# Nanobody mutations against the OCT domain of GTPase Obg

The target is the OCT domain of GTPase Obg from *Desulfitobacterium hafniense*.

Target sequence: TQASAPHRFELTREGDFFVVSGKEVEKHVQMTMFDREDGLYRFQNILKAMGIERALLDEGIKVGDKVRIAGIEFEWEE

Starting nanobody, numbered sequentially along the chain: QVQLQESGGGLVQAGGSLRLSCTYSGQTLNIFALGWFRQAPGKERETVATINSFNGSTQYADAVKGRFTISRDNAKDTVYLEMNSLKPEDTAVYYCASLNINSRNGEYDNWGQGTQVTVSS

Here is the predicted structure of the unmutated complex.
């Protein structure tokens, strides 16, 4: 166990990508219904609730940078 | 942005078949889903079929289930709509559209110009 707090996800860099990984992230993404309009909303809310969005911003992510979260790749906006 | 261009529309007799193609380009990494939509004169645009770009899941309007098939060829950056057993009520302008993974309102936000499908009785 970690001395301070458990990590809910890991944030690393691979080539041009900010990479977010971990079993909890993968479980939440798998539970999201991506083929429905509300599935996208749920995905976005997971990123906020788990602190992933904040962690990416703290690591210096900018609009146009590439992100891989639980195997889902996209370009960062906003 | 994502740019989309439909092709393959035309005139076909009832009971016939047609395949629509839609090529997409630009920020294609951000495509969460692709879809075919249609609008007949005087009617609201309606969803025909959608496909999720990450897991390949599909959805179909009840009116086209069993007759239409959406599919995707990632090597060609193309999404298809195979339409079989066509009926006059399938007559419409068909649009290809994409849903951006960053979309805040969950609405398809990039649209092609449309292709006319006319089914004669």
């Amino acid at each position: 166990t970690q001395a301070s707090a458990p990590h809910r996800f890991e944030l690393t860099r691979e080539g041009d990508f900010f990479v977010v990984s971990g079993k909890e992230v993968e479980k939440h993404v798998q539970m999201t219904m991506f083929d429905r309009e509300d599935g996208l909303y749920r995905f976005q809310n997971i990123l906020k609730a788990m602190g992933i969005e904040r962690a990416l911003l703290d690591e210096g992510i900018k609009v146009g940078d590439k992100v891989r979260i639980a195997g889902i790749e996209f370009e960062w906006e906003e | 942005q994502v740019q989309l261009q439909e092709s393959g529309g035309g005139l076909v007799q009832a009971g016939g078949s047609l395949r629509l193609s839609c090529t997409y380009s630009g920020q294609t990494l951000n495509i969460f889903a692709l879809g075919w939509f249609r609008q007949a004169p005087g009617k609201e645009r309606e969803t025909v079929a959608t496909i999720n770009s990450f897991n390949g899941s599909t959805q179909y309007a009840d009116a086209v289930k069993g007759r239409f098939t959406i599919s995707r060829d990632n090597a060609k950056d193309t999404v298809y709509l195979e339409m079989n057993s066509l009926k006059p009520e399938d007559t419409a302008v068909y649009y290809c559209a994409s849903l951006n993974i960053n979309s805040r309102n969950g609405e398809y936000d990039n649209w092609g110009q449309g292709t006319q499908v006319t089914v004669s009785s």

All structures and binding effects described here are computed, and none has been measured.

## CDR3 and CDR1 at the target's helical face

Step 1 mutates the nanobody's asparagine 100 to glycine and serine 103 to aspartate, both in CDR3. Asn100 only grazes target Leu40 and Glu77, while the Ser103 backbone hydrogen-bonds to target Gln44. The result is a large predicted loss, with no reliable binding pose. Glycine may loosen the loop, and aspartate adds negative charge near an acidic region.

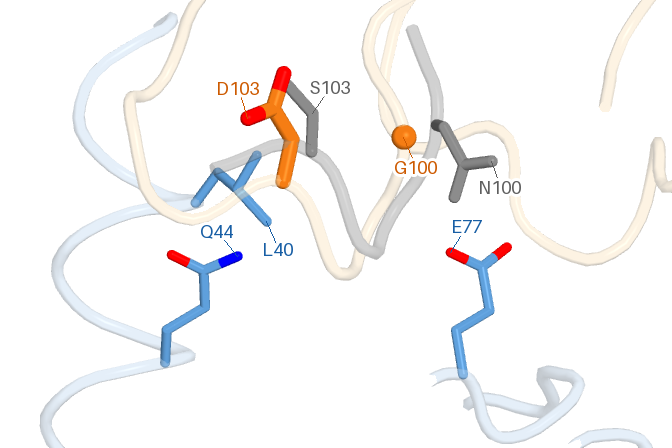
Asparagine 100 to glycine and serine 103 to aspartate near target Leu40, Gln44 and Glu77, with old side chains gray, new ones orange and target residues blue. Only one of the repeated predictions is pictured each time, with dashes for its possible hydrogen bonds; the description keeps to bonds found in a majority of the models.

Step 2 changes phenylalanine 32 to isoleucine in CDR1 and leucine 99 to phenylalanine in CDR3. Both original residues rest on target Leu40, and Phe32 also meets target Phe34. The pair is predicted to weaken binding severely. The complex cannot be modelled with confidence, perhaps because reshaping both side chains spoils the fit around Leu40.

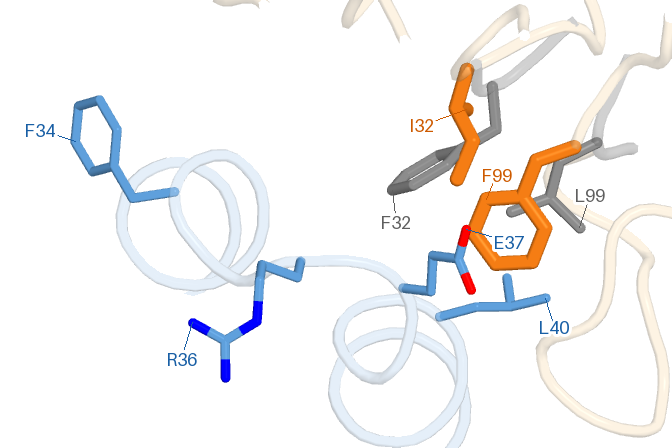
Phenylalanine 32 to isoleucine and leucine 99 to phenylalanine beside target Phe34 and Leu40.

In step 3, serine 103 to glycine accompanies glycine 106 to glutamine. Ser103 binds target Gln44 through its backbone, and Gly106 has no stable contact. The mutations are predicted to be tolerated, without benefit, and are not kept. Gly103 preserves the bond, which needs no side chain. Gln106 lies against target Leu40 and Tyr41 and bonds to the latter's backbone, but lost CDR2 contacts with target Phe34 and Asp35 may offset this.

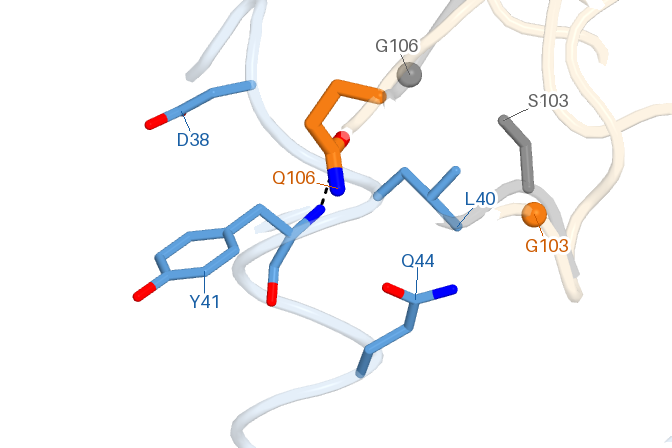
Serine 103 to glycine and glycine 106 to glutamine with target Leu40, Tyr41 and Gln44.

Step 4 mutates leucine 29 to phenylalanine and phenylalanine 32 to tryptophan. Leu29 contacts target Glu73 and Phe74, and Phe32 contacts target Phe34 and Leu40. This is predicted to strengthen binding, and the variant becomes the parent sequence. Phe29 extends to target Glu75, while Trp32 adds target Thr32 and Phe43. The larger rings probably cover more nonpolar surface.

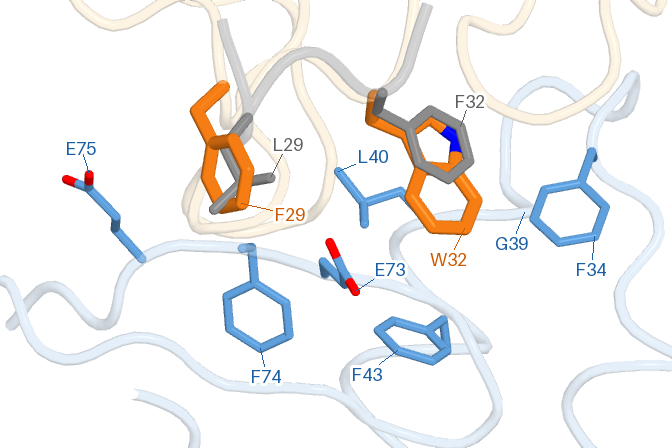
Leucine 29 to phenylalanine and phenylalanine 32 to tryptophan against target Leu40, Phe43 and Glu73 to Glu75.

Step 5 combines leucine 99 to isoleucine with serine 103 to aspartate, at the residues touching target Leu40 and Gln44, respectively. The pair is predicted to be damaging. Both contacts survive and nanobody Arg104 gains a bond to the backbone of target Glu78, although Trp32 leaves target Thr32. These shifts do not clearly explain the loss. Aspartate 103 also appears in step 1, so its charge is a suspect, but it is never tried alone.

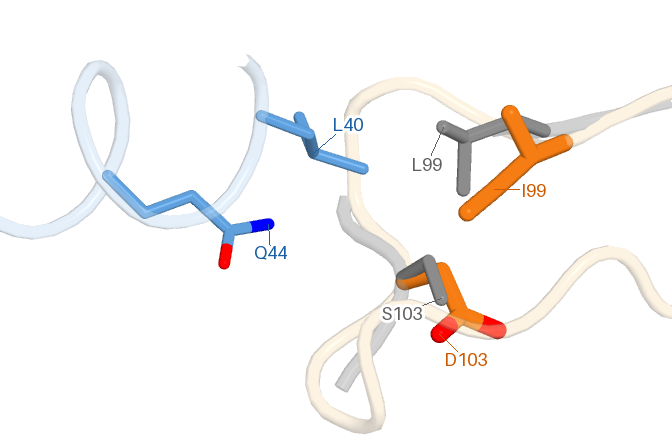
Leucine 99 to isoleucine and serine 103 to aspartate facing target Leu40 and Gln44.

## The target strand leading to Glu77

Step 6 makes one mutation, phenylalanine 29 to asparagine, where the ring lies along target Glu73, Phe74 and Glu75. Predicted binding is essentially unchanged, and the parent sequence stays. Asn29 hardly reaches those residues, and nanobody Trp32 shifts from target Phe34 to Ile72. The ring at 29 thus seems dispensable, which suggests that tryptophan supplies much of the gain in step 4.

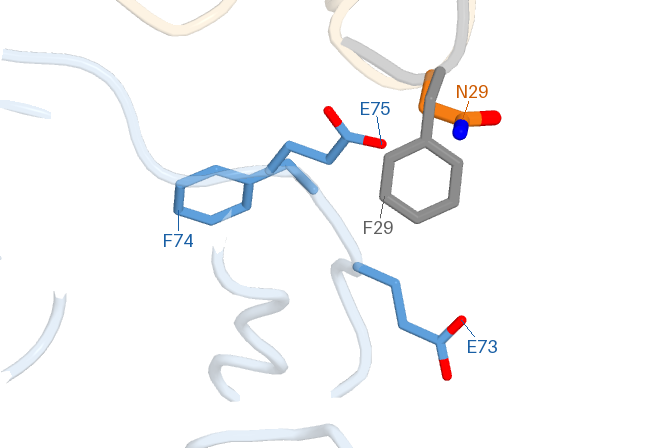
Phenylalanine 29 to asparagine alongside target Glu73, Phe74 and Glu75.

Step 7 changes asparagine 102 to phenylalanine. Asn102 hydrogen-bonds to the backbone of target Glu75 and leans on Glu77. The mutation is predicted to be advantageous and enters the parent sequence. Phe102 gives up that bond but sits against target Phe74, Trp76 and Glu77, while nanobody Asn100 gains a hydrogen bond to Glu77. Aromatic packing appears to be worth more here than the original polar contact.

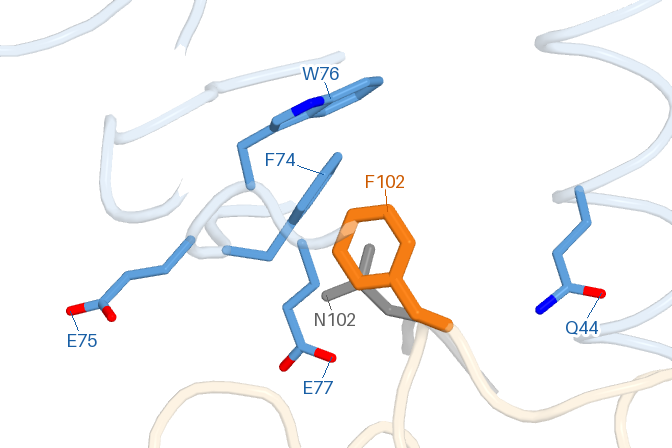
Asparagine 102 to phenylalanine near target Phe74, Glu75, Trp76 and Glu77.

In step 8, the mutations are asparagine 30 to histidine and leucine 99 to glutamine. Asn30 contacts target Glu75 and hydrogen-bonds to both its backbone and Glu77, while Leu99 touches target Leu40. A predicted loss follows. His30 holds Glu75, but neither it nor Asn100 now bonds to Glu77, and Phe29 slips off target Glu73 and Phe74. Gln99 still meets Leu40, though its polar amide is probably a poorer partner.

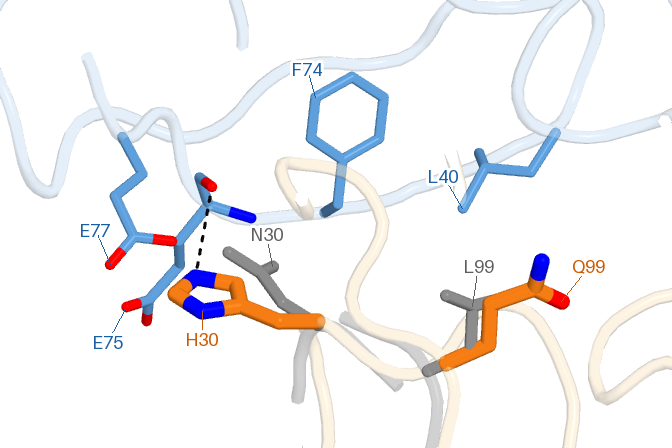
Asparagine 30 to histidine and leucine 99 to glutamine with target Leu40, Glu75 and Glu77.

Step 9 pairs phenylalanine 29 to tyrosine with glycine 106 to alanine. Phe29 covers target Glu73 to Glu75, and Gly106 only brushes target Leu40, Tyr41 and Gln44. There is a predicted gain, and both mutations are carried forward. Tyr29 retains the packing and adds a hydrogen bond to Glu73, while the Ala106 methyl settles against Leu40 and Tyr41. Either small addition could account for the improvement.

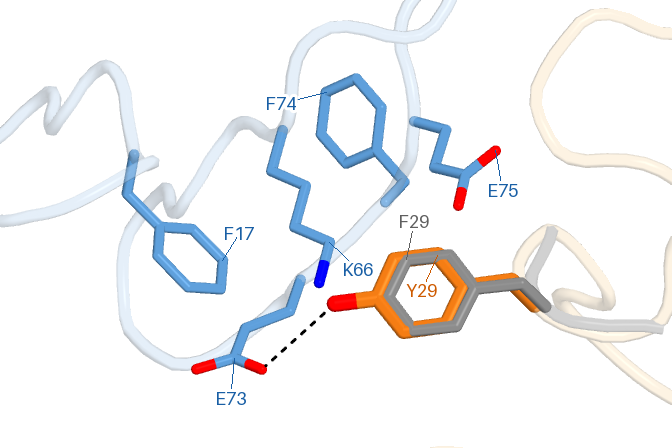
Phenylalanine 29 to tyrosine beside target Glu73, Phe74 and Glu75.

Step 10 mutates asparagine 100 to alanine and phenylalanine 102 to tyrosine. Asn100 bonds to target Glu77, and Phe102 contacts target Phe74, Trp76 and Glu77. Together they are predicted to weaken binding. Ala100 loses the bond and merely skims target Leu40. Tyr102 bonds to the Glu77 backbone but leaves Trp76, so the new polar contact apparently fails to repay the two losses.

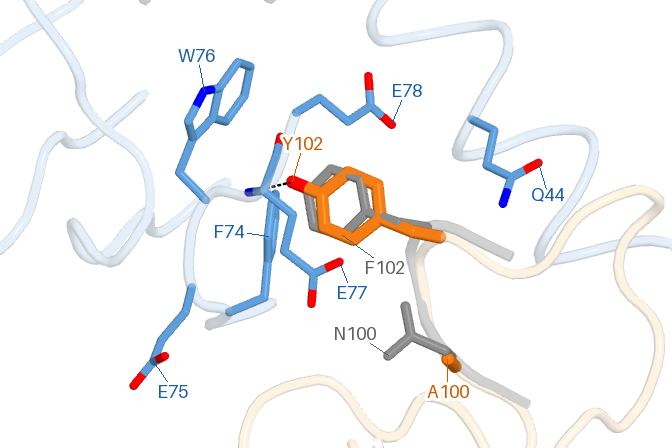
Asparagine 100 to alanine and phenylalanine 102 to tyrosine near target Phe74, Trp76 and Glu77.

Step 11 changes asparagine 30 to lysine and asparagine 100 to methionine. Both asparagines hydrogen-bond to target Glu77, and Asn30 also holds the Glu75 backbone. The pair is predicted to be highly damaging. Lys30 forms a salt bridge with Glu77 but releases Glu75, Met100 makes almost no contact, and Tyr29 loses its packing against target Glu73 and Phe74. A flexible charge pair probably anchors CDR1 less well than the short amide does.

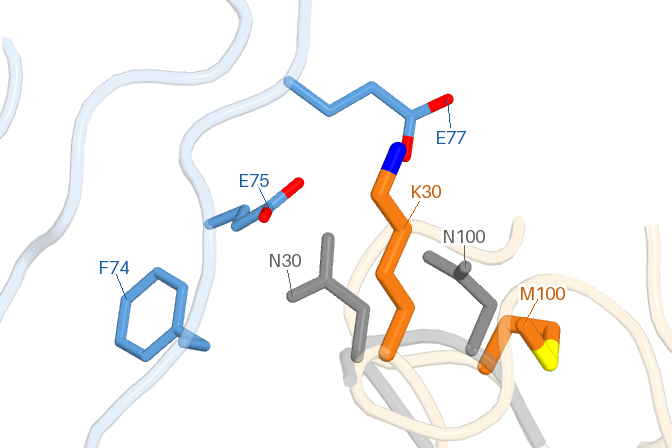
Asparagine 30 to lysine and asparagine 100 to methionine by target Phe74, Glu75 and Glu77.

## The hydrophobic patch around target Leu40 and Phe74

Step 12 mutates tryptophan 32 to isoleucine. In the current parent sequence, the indole spans target Gly39, Leu40, Phe43 and Ile72. This single mutation brings a large predicted loss. Ile32 reaches only target Phe34 and Leu40, and new nanobody contacts with target Asp35 do not compensate. The site seems to need a broad ring bridging helix and strand, which may also bear on step 2.

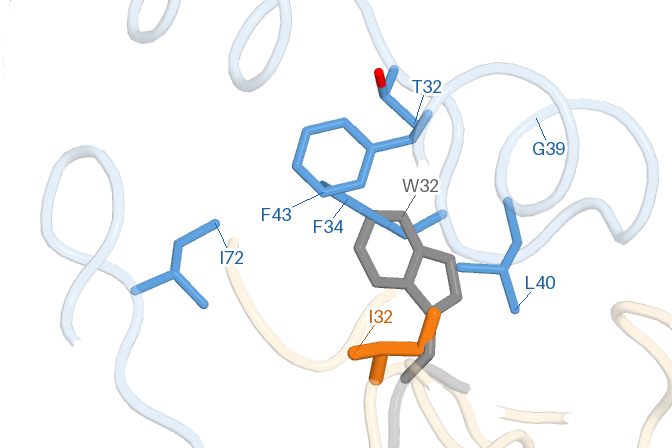
Tryptophan 32 to isoleucine among target Phe34, Gly39, Leu40, Phe43 and Ile72.

Step 13 combines phenylalanine 102 to isoleucine with alanine 106 to valine. Phe102 lies on target Phe74, Trp76 and Glu77, and Ala106 on target Leu40 and Tyr41. The combination is predicted to weaken binding sharply. Val106 keeps the same partners, whereas Ile102 no longer reaches Trp76. Losing the flat ring is a plausible cause, although the branched valine might also strain the loop.

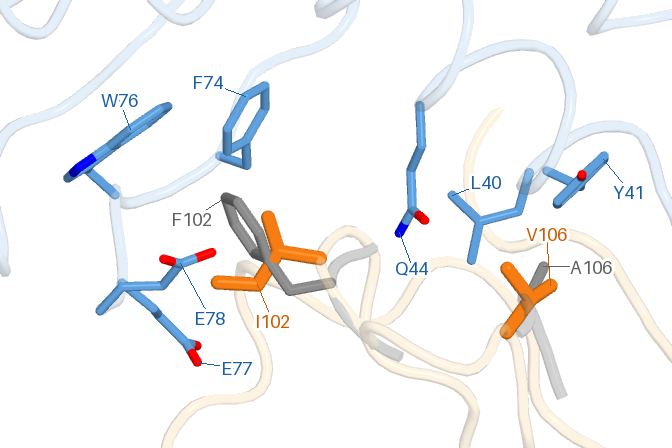
Phenylalanine 102 to isoleucine and alanine 106 to valine with target Leu40, Tyr41, Phe74 and Trp76.

## The target's acidic edge

In step 14, asparagine 100 to arginine joins phenylalanine 102 to lysine. Both original residues touch target Glu77, and Phe102 also meets target Phe74 and Trp76. The outcome is a predicted loss. Arg100 makes a salt bridge with Glu77, but Lys102 abandons the aromatic residues for target Glu77 and Glu78. The backbone bond to target Gln44 passes from nanobody Ile101 and Ser103 to Lys102. Charge pairing apparently cannot make up for the lost packing and rearranged loop.

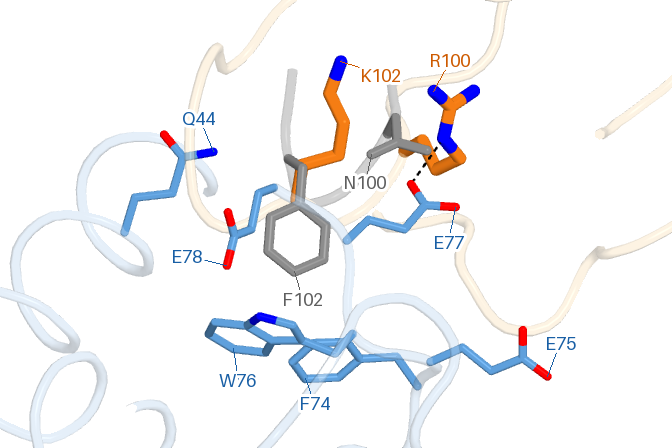
Asparagine 100 to arginine and phenylalanine 102 to lysine near target Gln44, Trp76, Glu77 and Glu78.

Step 15 changes asparagine 30 to proline, at the residue that hydrogen-bonds to target Glu77 and the Glu75 backbone. The predicted loss is severe, and no dependable pose emerges. Proline cannot donate a hydrogen bond and restricts the backbone, so it probably both detaches and distorts this part of CDR1.

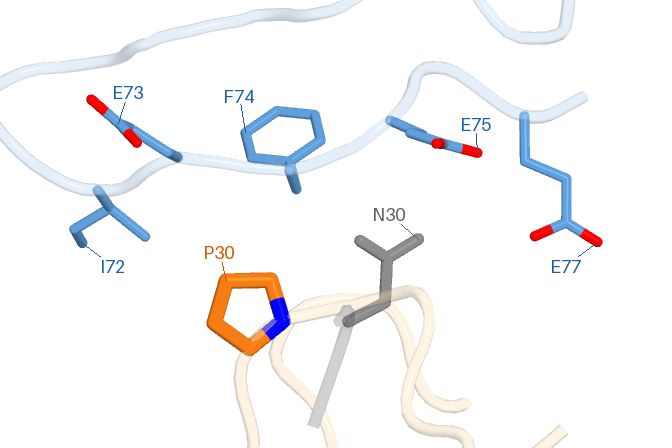
Asparagine 30 to proline opposite target Glu75 and Glu77.

Step 16 mutates tyrosine 29 to arginine and asparagine 30 to threonine. Tyr29 bonds to target Glu73 and lies along the strand, while Asn30 links target Glu75 and Glu77. The mutations are predicted to be damaging. Arg29 contacts Glu75 and pairs with it backbone to backbone, but forms no salt bridge. Thr30 scarcely reaches either glutamate, and Trp32 leaves target Ile72. CDR1 appears to lose much of its grip on the strand.

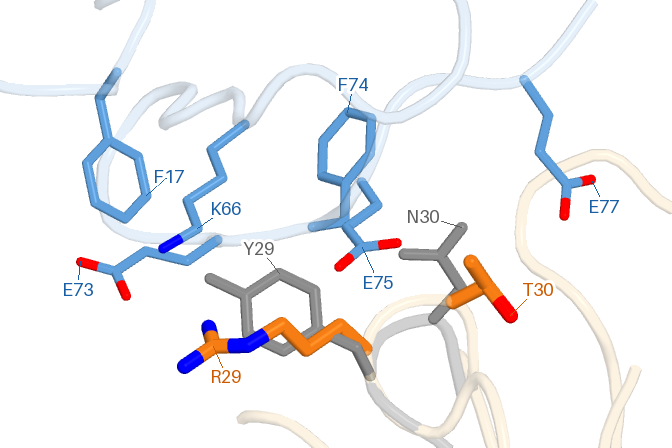
Tyrosine 29 to arginine and asparagine 30 to threonine along target Glu73 to Glu77.

## The resulting interface

The best design is the parent sequence from step 9, carrying Tyr29, Trp32, Phe102 and Ala106. It is predicted to bind far more strongly than the starting nanobody, with a confidently modelled interface.

Final sequence: QVQLQESGGGLVQAGGSLRLSCTYSGQTYNIWALGWFRQAPGKERETVATINSFNGSTQYADAVKGRFTISRDNAKDTVYLEMNSLKPEDTAVYYCASLNIFSRNAEYDNWGQGTQVTVSS

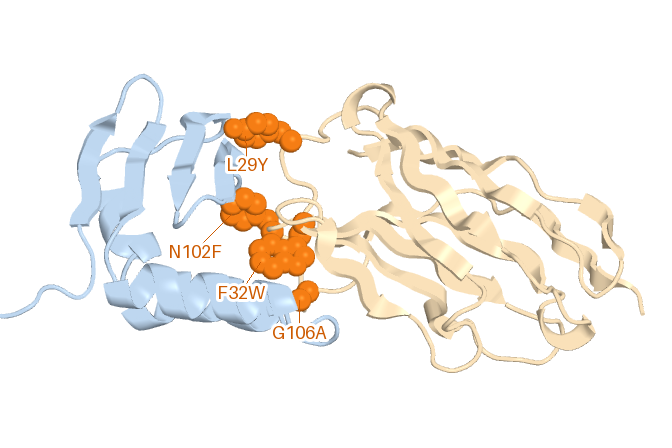
The final complex, with the target pale blue, the nanobody pale orange and side chains that differ from the start as orange spheres.

The predictions favor aromatic side chains at two nanobody positions, both supported by single mutations. Tryptophan at 32 covers target Leu40, Phe43 and Ile72, and phenylalanine at 102 meets target Phe74 and Trp76. Nanobody Ile101 and Leu99 supply further nonpolar contact, while the backbones of Ile101 and Ser103 hold target Gln44.

Along the acidic edge, the predictions favor neutral hydrogen-bond donors: asparagine at nanobody positions 30 and 100 for target Glu77, with Asn30 also securing the Glu75 backbone. Tyrosine at 29 and a small alanine at 106 are favored as a pair, although position 29 also accepts asparagine in an earlier parent sequence.

The clearest mutations to avoid are isoleucine at 32 and proline at 30. Replacing Leu99 or Phe102, placing aspartate at 103, and adding lysine or arginine opposite the target's glutamates also accompany predicted losses, though always together with a second mutation.